The target is CheW from Hyphomicrobiales, an adaptor protein of bacterial chemotaxis signalling.

Target sequence: MNASGHIAASGQEAADIIAFQLGEEAFCVRTTRVREIRGWIPCMPLPKSPPDVMGVINLRGAVIPIVDLSLRLGLSQTQANERSAIIVTETADKVVGLLVDRVTDMLNISLRDIQPVPAAGGAMARACAEGILTVGDGMICFLDLDAIFAGDGASWAA

The binder is a minibinder of 64 residues.

Starting sequence: SGEHLVIVFFKPNVVKAFVFEPGKNLAKLIVPRTPENTKKLYEEARRILKDMGVKEYEFVDIRQ

The two are predicted to dock like this:
């Protein structure tokens, strides 16, 4: 049996991810959290929203809040352009569009390849990431969307 | 919603396409990046969607 695969090998777990960039940094989220990906479109601003909440868009009748993910993670503000994208994601209790600089790939990865965030890493990295994934020569930060959006008020969420 | 997408990544040497529905990648196509192969990739993606009975879908082209 060449199938090291079905019963005894059920311990190998894989996930499909969408990889994207914020500036020069690479990140990913699980496809199971993604409803769709679309090109950047301008938002309708919300009064008194946090700086990283850009506003809302109307997506086929649904009002979807858009977050500048780079700002949310403590990086530079995104300068949206025609390469920018919105990743519409589902967190524990809300749907949020993530403004990113560009989407780069969809990959299937082994969960065994995800390494813990180093203890020397900043508190934000430990709070926002499930771990670090190495692909080729690069590193991709595997985001924890539920952690990133925990505690947000529902008034701006769809 | 249950919209289907074909997400097309234009890499330096290959073009990848993924037939996608919310939360799930249904099919993957990879070809060397030439105009002819790219055209065939789009045609194959449409054929896959037709065979699945999908009538409404959108292409999302992602260029590097």
């Amino acid at each position: 049996m060449n199938a090291s695969g079905h019963i005894a090998a059920s311990g190998q777990e894989a996930a499909d991810i969408i990889a994207f960039q914020l500036g020069e940094e690479a990140f990913c989220v699980r496809t199971t959290r993604v409803r769709e990906i679309r090109g950047w479109i301008p938002c309708m601003p919300l009064p008194k929203s946090p700086p990283d909440v850009m506003g809302v868009i109307n997506l086929r009748g649904a009002v979807i809040p858009i977050v500048d993910l780079s700002l949310r993670l403590g990086l530079s503000q995104t300068q949206a352009n025609e390469r920018s994208a919105i990743i519409v994601t589902e967190t524990a209790d809300k749907v949020v569009g993530l403004l990113v600089d560009r989407v780069t790939d969809m990959l299937n990865i082994s969960l065994r390849d995800i390494q813990p965030v180093p203890a020397a890493g900043g508190a934000m990295a430990r709070a926002c990431a499930e771990g670090i994934l190495t692909v080729g020569d690069g590193m991709i930060c595997f985001l924890d969307l539920d952690a990133i959006f925990a505690g947000d008020g529902a008034s701006w969420a769809a | 919603s249950g919209e289907h997408l074909v997400i097309v990544f234009f890499k330096p040497n290959v073009v990848k396409a993924f037939v996608f529905e919310p939360g799930k990648n249904l099919a993957k196509l990879i070809v060397p990046r030439t105009p002819e192969n790219t055209k065939k990739l789009y045609e194959e993606a449409r054929r896959i969607l037709k065979d699945m009975g999908v009538k409404e879908y959108e292409f999302v082209d992602i260029r590097q």

The site centres on two stretches of the target, T31 to R38 and R102 to N108, which offer exposed backbone, charged side chains and nonpolar residues such as V103 and M106. All structures and binding outcomes here come from computation rather than experiment. Each variant is compared with the parent sequence, meaning the best design so far, and all substitutions are in the binder.

## Variant 1

Q: Is binding predicted to survive F20V and G23Y intact?

A: No, it weakens sharply, and no reliable pose emerges. In the parent, F20 on strand 2 rests against target T31, V34 and M106, while loop residue G23 makes a backbone-to-backbone hydrogen bond with V34. Valine shortens the reach and tyrosine may crowd the loop, so either could be responsible.

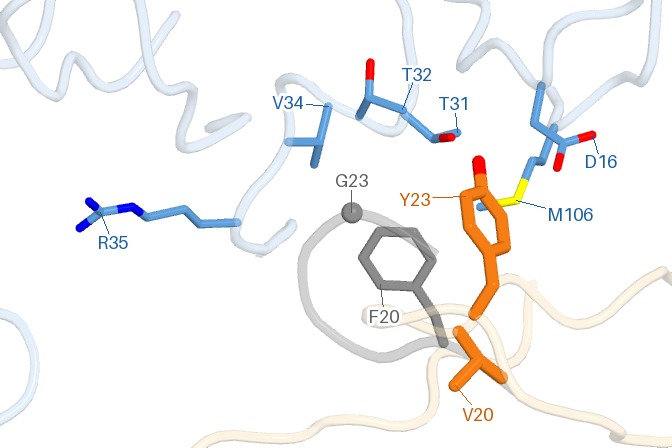
F20V and G23Y on the parent's pose near target T31, V34 and M106, with old side chains gray, new ones orange and target residues blue. The close-ups each come from a single predicted structure, whose polar contacts are dashed; only those that persist from model to model count as bonds in the text.

## Variant 2

Q: Relative to the parent sequence, is the K16Q, N25Q variant a tighter or a looser predicted binder?

A: Much looser, with no dependable pose. Binder K16 on strand 2 forms a salt bridge with target D105, which neutral glutamine cannot do. N25 on strand 3 touches target M106, so lengthening it may also contribute.

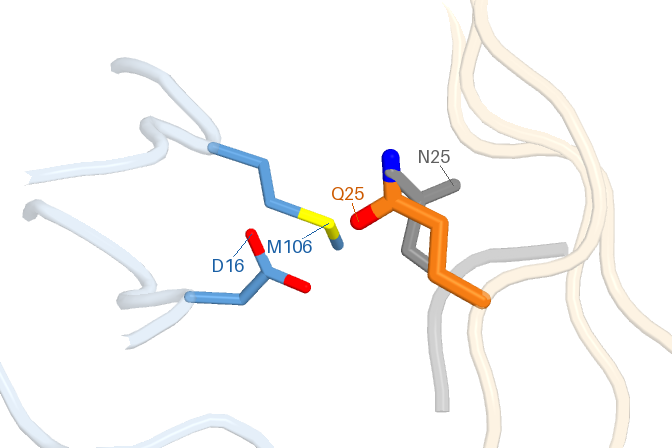
N25Q on the parent's pose, with target D16 and M106.

## Variant 3

Q: After K16R and F18T, how well is this binder expected to bind?

A: Probably less well than before, and its placement is uncertain. Arginine keeps the charge that pairs with target D105 but changes its shape. Threonine removes the strand 2 ring that lies against target M106, a plausible though unisolated cause.

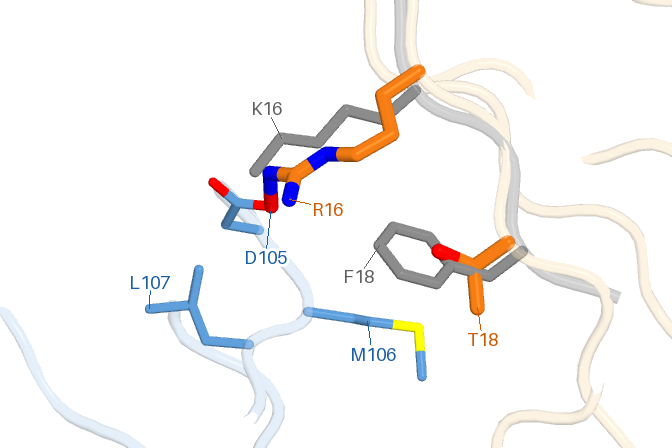
K16R and F18T beside target D105, M106 and L107.

## Variant 4

Q: Does the model have the F20R variant binding less or more avidly than the parent sequence?

A: Far more avidly. Where phenylalanine only packed, arginine hydrogen bonds to the backbone of target T31 and V34. Its long side chain, tipped with hydrogen bond donors, seems well suited to exposed carbonyls. Binder I7 also gains contact with target I37, and K16 bonds to the M106 backbone, although N25 leaves M106. F20R is carried forward.

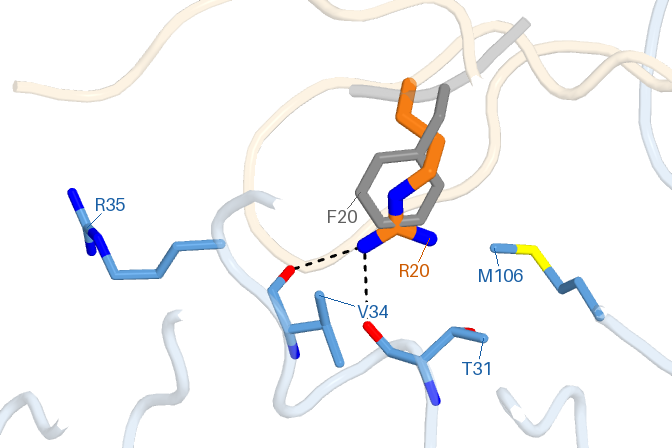
F20R with target T31, V34, R35 and M106.

## Variant 5

Q: Would G2D and V60D make the binder better?

A: Probably not; it looks much worse. Binder G2, in the first loop, grazes target R60, but aspartate finds no stable partner. On strand 4, D60 only brushes target I37 and R38, forming no salt bridge. Binder Q64 gains packing on target T104, while the K16 bond to M106 and the contact of P22 with target R35 disappear. Unpaired charge may be the cost.

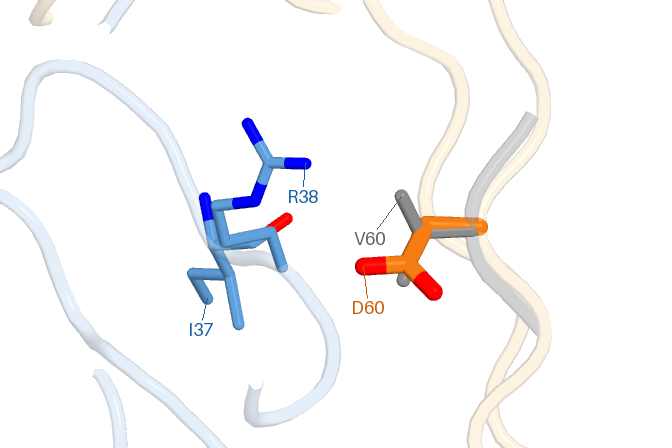
V60D near target I37 and R38.

## Variant 6

Q: Does predicted binding come through L26R intact?

A: No, it drops steeply. Neither leucine nor arginine at this strand 3 position holds a contact with the target, yet the binder shifts its pose. Direct contacts do not explain the result; leucine may support the binder's own structure.

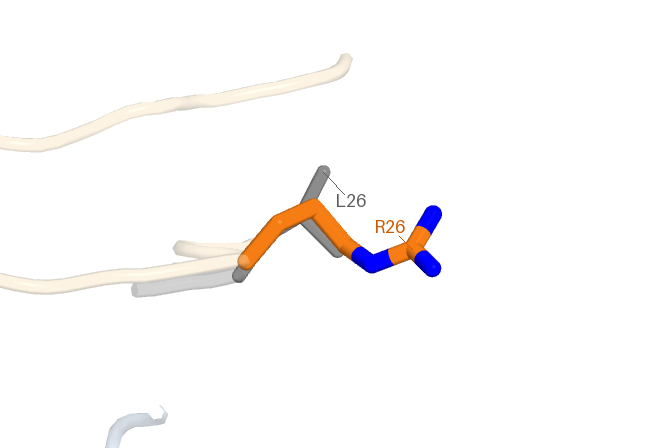
L26R, with no target residue close enough to draw.

## Variant 7

Q: Is the I7V, I62G variant modelled as tighter or looser than the parent sequence?

A: Much looser, and it has no well-defined pose. Binder I7 on strand 1 packs against target I37, and I62 on strand 4 against target V103. Both substitutions remove nonpolar surface, and glycine may also destabilize its strand.

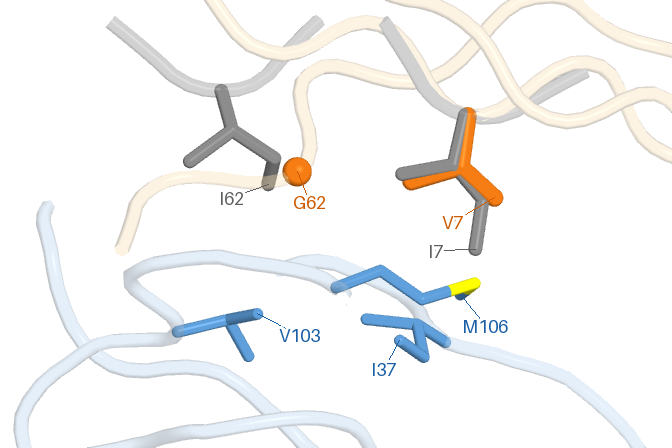
I7V and I62G on the parent's pose, with target I37, V103 and M106.

## Variant 8

Q: With I7N and Q64N, how well should this binder bind?

A: Probably better than before. N7 keeps the contact with target I37 and adds a hydrogen bond to its backbone. At the binder's end, Q64 only skimmed target T104, and N64 lightly touches R83 and R102 to T104. Target R38 gains a salt bridge from binder E58 and packing from V60, while the K16 bond to M106 is lost. The new polar pairings plausibly help, and both substitutions are kept.

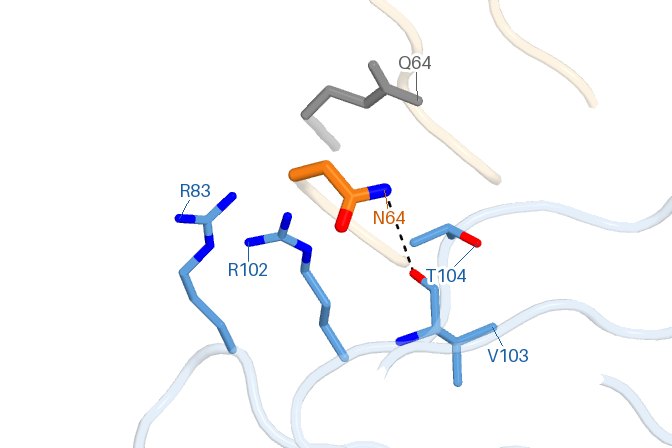
Q64N near target R83, R102, V103 and T104.

## Variant 9

Q: Is the F9N, K11R variant predicted to bind less or more avidly than the parent sequence?

A: Far less avidly, with no trustworthy pose. Binder F9 on strand 1 spreads across target V103 to M106, a surface that asparagine is too small to cover. Loop residue K11 bonds to the target's T104 backbone and pairs with D105. Arginine keeps that charge, making the lost ring the likelier suspect.

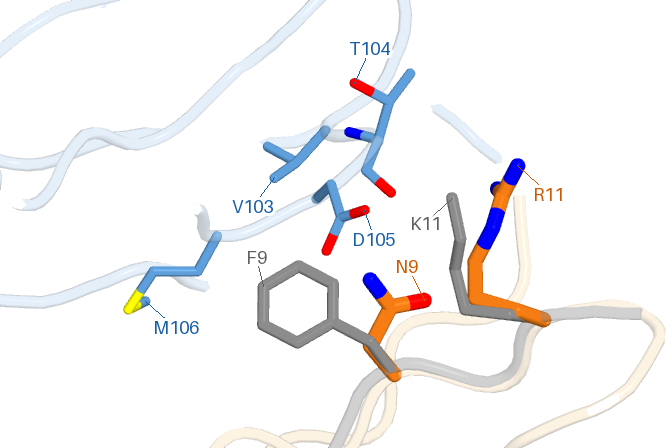
F9N and K11R on the parent's pose, with target V103 to M106.

## Variant 10

Q: Would K11N and I62V improve the binder?

A: Probably not; it looks far worse. Short, neutral N11 gives up both the salt bridge to target D105 and the bond to T104, only grazing them. Binder V62 still meets target V103, though N7 stops packing on I37. The contacts point mainly to the missing lysine, without isolating it.

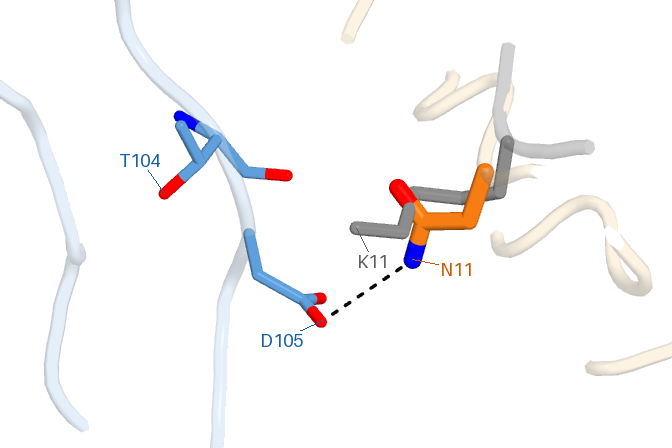
K11N beside target T104 and D105.

## Variant 11

Q: Is binding expected to hold up under E21V and K24E?

A: No, it weakens greatly. Binder E21 on strand 2 and K24 on strand 3 lose their faint contacts with target R35 and T31, respectively, and the pose shifts. Binder L26 and K28 reach target D16, and K16 regains M106, but the G23–V34 bond and the P22–R35 and V60–R38 contacts vanish. The new contacts apparently cannot compensate.

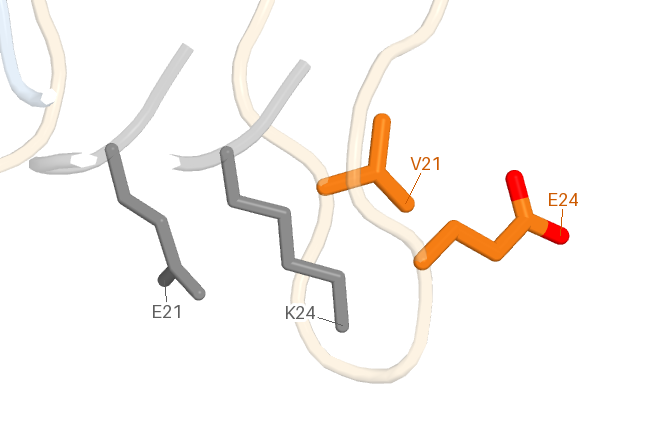
E21V and K24E, with the old binder laid onto the new pose and no target residue close enough to draw.

## Variant 12

Q: Compared with the parent sequence, is the F18L, G23H variant a tighter or a looser binder in the model?

A: Much looser, without a credible pose. Leucine stays hydrophobic but lacks the flat ring that F18 presents to target M106. Histidine adds bulk where the backbone of G23 bonds to target V34. Either change could disturb the fit.

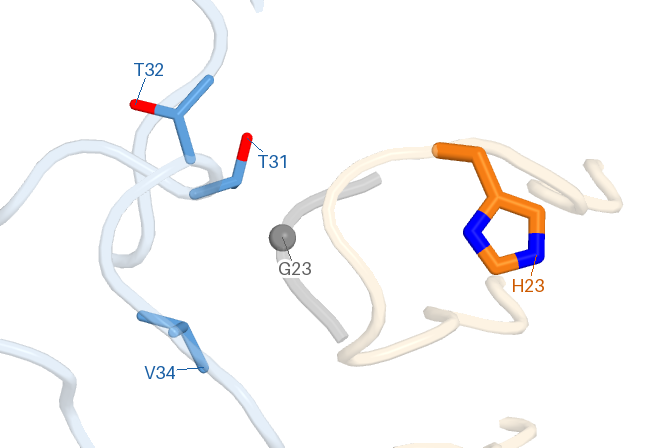
G23H on the parent's pose, with target T31, T32 and V34.

## Variant 13

Q: After G23A and E58A, how well is this binder predicted to bind?

A: Probably far less well than before, and no convincing pose is found. E58A removes the strand 4 salt bridge to target R38. Alanine adds just a methyl group at binder position 23, but the bond to target V34 may need glycine's close approach or backbone freedom. All three replacements of G23 fit that idea, although each comes with a second substitution.

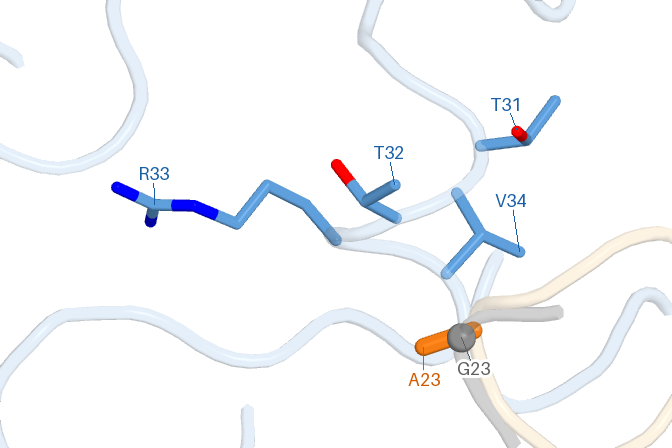
G23A beside target T31 to V34.

## Variant 14

Q: Should we expect the G2S, I30K variant to bind less or more avidly than the parent sequence?

A: More avidly. Binder S2 skims target R60 as glycine did, and position 30 on strand 3 has no lasting target contact before or after. The gains lie elsewhere: binder N25 hydrogen bonds to target D16, K28 forms a salt bridge with it, and K16 bonds to the M106 backbone again. The effect appears indirect, and both substitutions join the parent sequence.

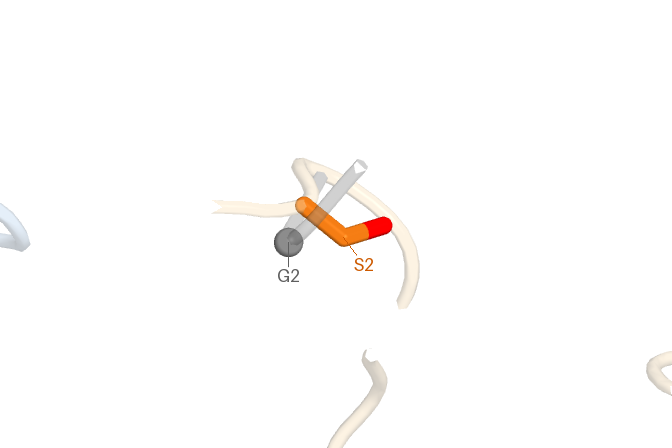
G2S, with no target residue close enough to draw.

## Variant 15

Q: Would R20N make for a better binder?

A: Probably not; it looks much worse. Asparagine keeps the bond to the target's V34 backbone but loses the one to T31. The pose shifts, breaking the binder's G23–V34, N25–D16 and E58–R38 links despite new packing by L5, F18 and K28. This single substitution suggests that polarity is not enough, and that arginine's reach or charge matters.

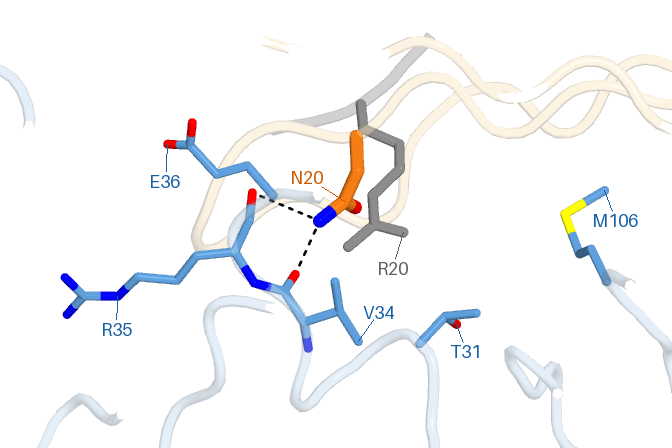
R20N with target T31, V34, R35, E36 and M106.

## Variant 16

Q: Does modelled binding survive F9R and K16A?

A: No, it falls heavily, leaving the pose unresolved. Arginine puts a charge where the F9 ring covers target V103 to M106. Alanine can make neither the K16 salt bridge to target D105 nor its bond to the M106 backbone. Both changes affect the same target strand, and their shares cannot be separated.

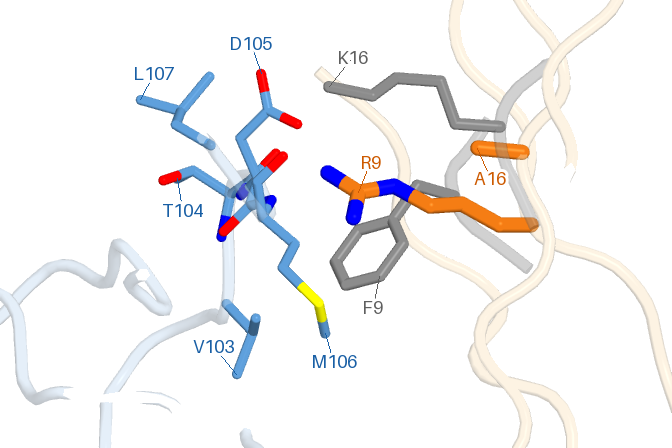
F9R and K16A on the parent's pose, with target V103 to L107.

## Variant 17

Q: Next to the parent sequence, is the L5Q, V60I variant predicted to be tighter or looser?

A: Tighter. On strand 1, Q5 keeps leucine's packing against target E36 and adds a hydrogen bond to the I37 backbone, while binder N7 loses its contacts with I37. Binder I60 trades packing on target R38 for a light touch on I37. Glutamine may serve this exposed backbone better, though the credit belongs to the pair, and both are retained.

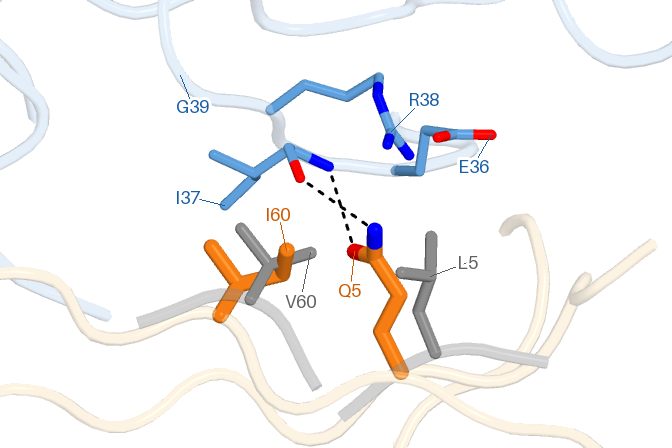
L5Q and V60I with target E36 to G39.

## Variant 18

Q: After R20L and P22D, what binding can we expect?

A: Probably much weaker than before, with no settled pose. Leucine might preserve the packing of R20 on target M106, but its side chain cannot hydrogen bond to T31 or V34. Aspartate replaces the rigid proline that rests on target R35, possibly loosening the loop next to G23.

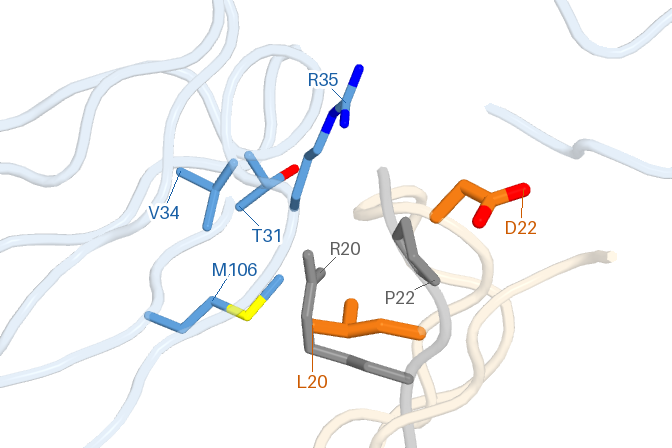
R20L and P22D with target T31, V34, R35 and M106.

## What this target wants

The best design overall is variant 17, which carries G2S, L5Q, I7N, F20R, I30K, V60I and Q64N. It has a confidently modelled interface and is predicted to bind far better than the start.

Final sequence: SSEHQVNVFFKPNVVKAFVREPGKNLAKLKVPRTPENTKKLYEEARRILKDMGVKEYEFIDIRN

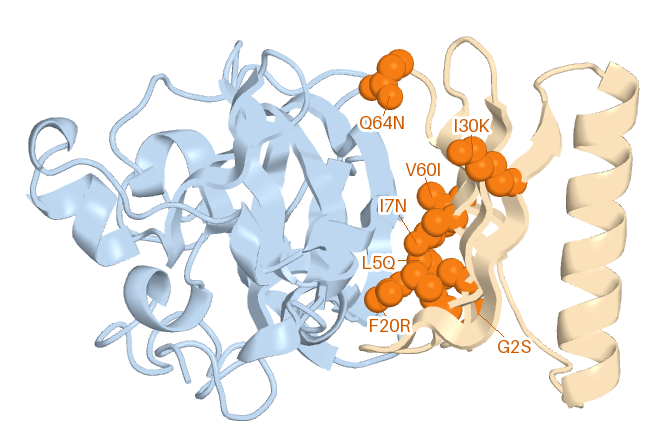
The final complex, with the target pale blue, the binder pale orange and side chains that differ from the start as orange spheres.

The predictions favor polar side chains that reach the target's exposed backbone. The clearest case is binder R20, which bonds to target T31 and V34 and outperforms both phenylalanine and asparagine. An amide bonding to target I37, Q5 in the final design, also accompanies gains. Binder P22 and G23 hold the adjacent loop against target R35 and V34.

Along target V103 to M106, the predictions favor aromatic rings at binder positions 9 and 18, isoleucine at 62, and lysines at 11 and 16 to pair with D105. Around the edges, binder N25 and K28 meet target D16, E58 pairs with R38, N64 bonds to T104, and S1 and S2 touch R60. Support for most of these choices comes from paired substitutions, so their individual importance is less certain.

The predictions argue against shortening R20, adding a side chain at G23, stripping the rings or the charges that face D105 and M106, and introducing acids without a partner. They also disfavor arginine at binder position 26, even though it makes no steady contact with the target.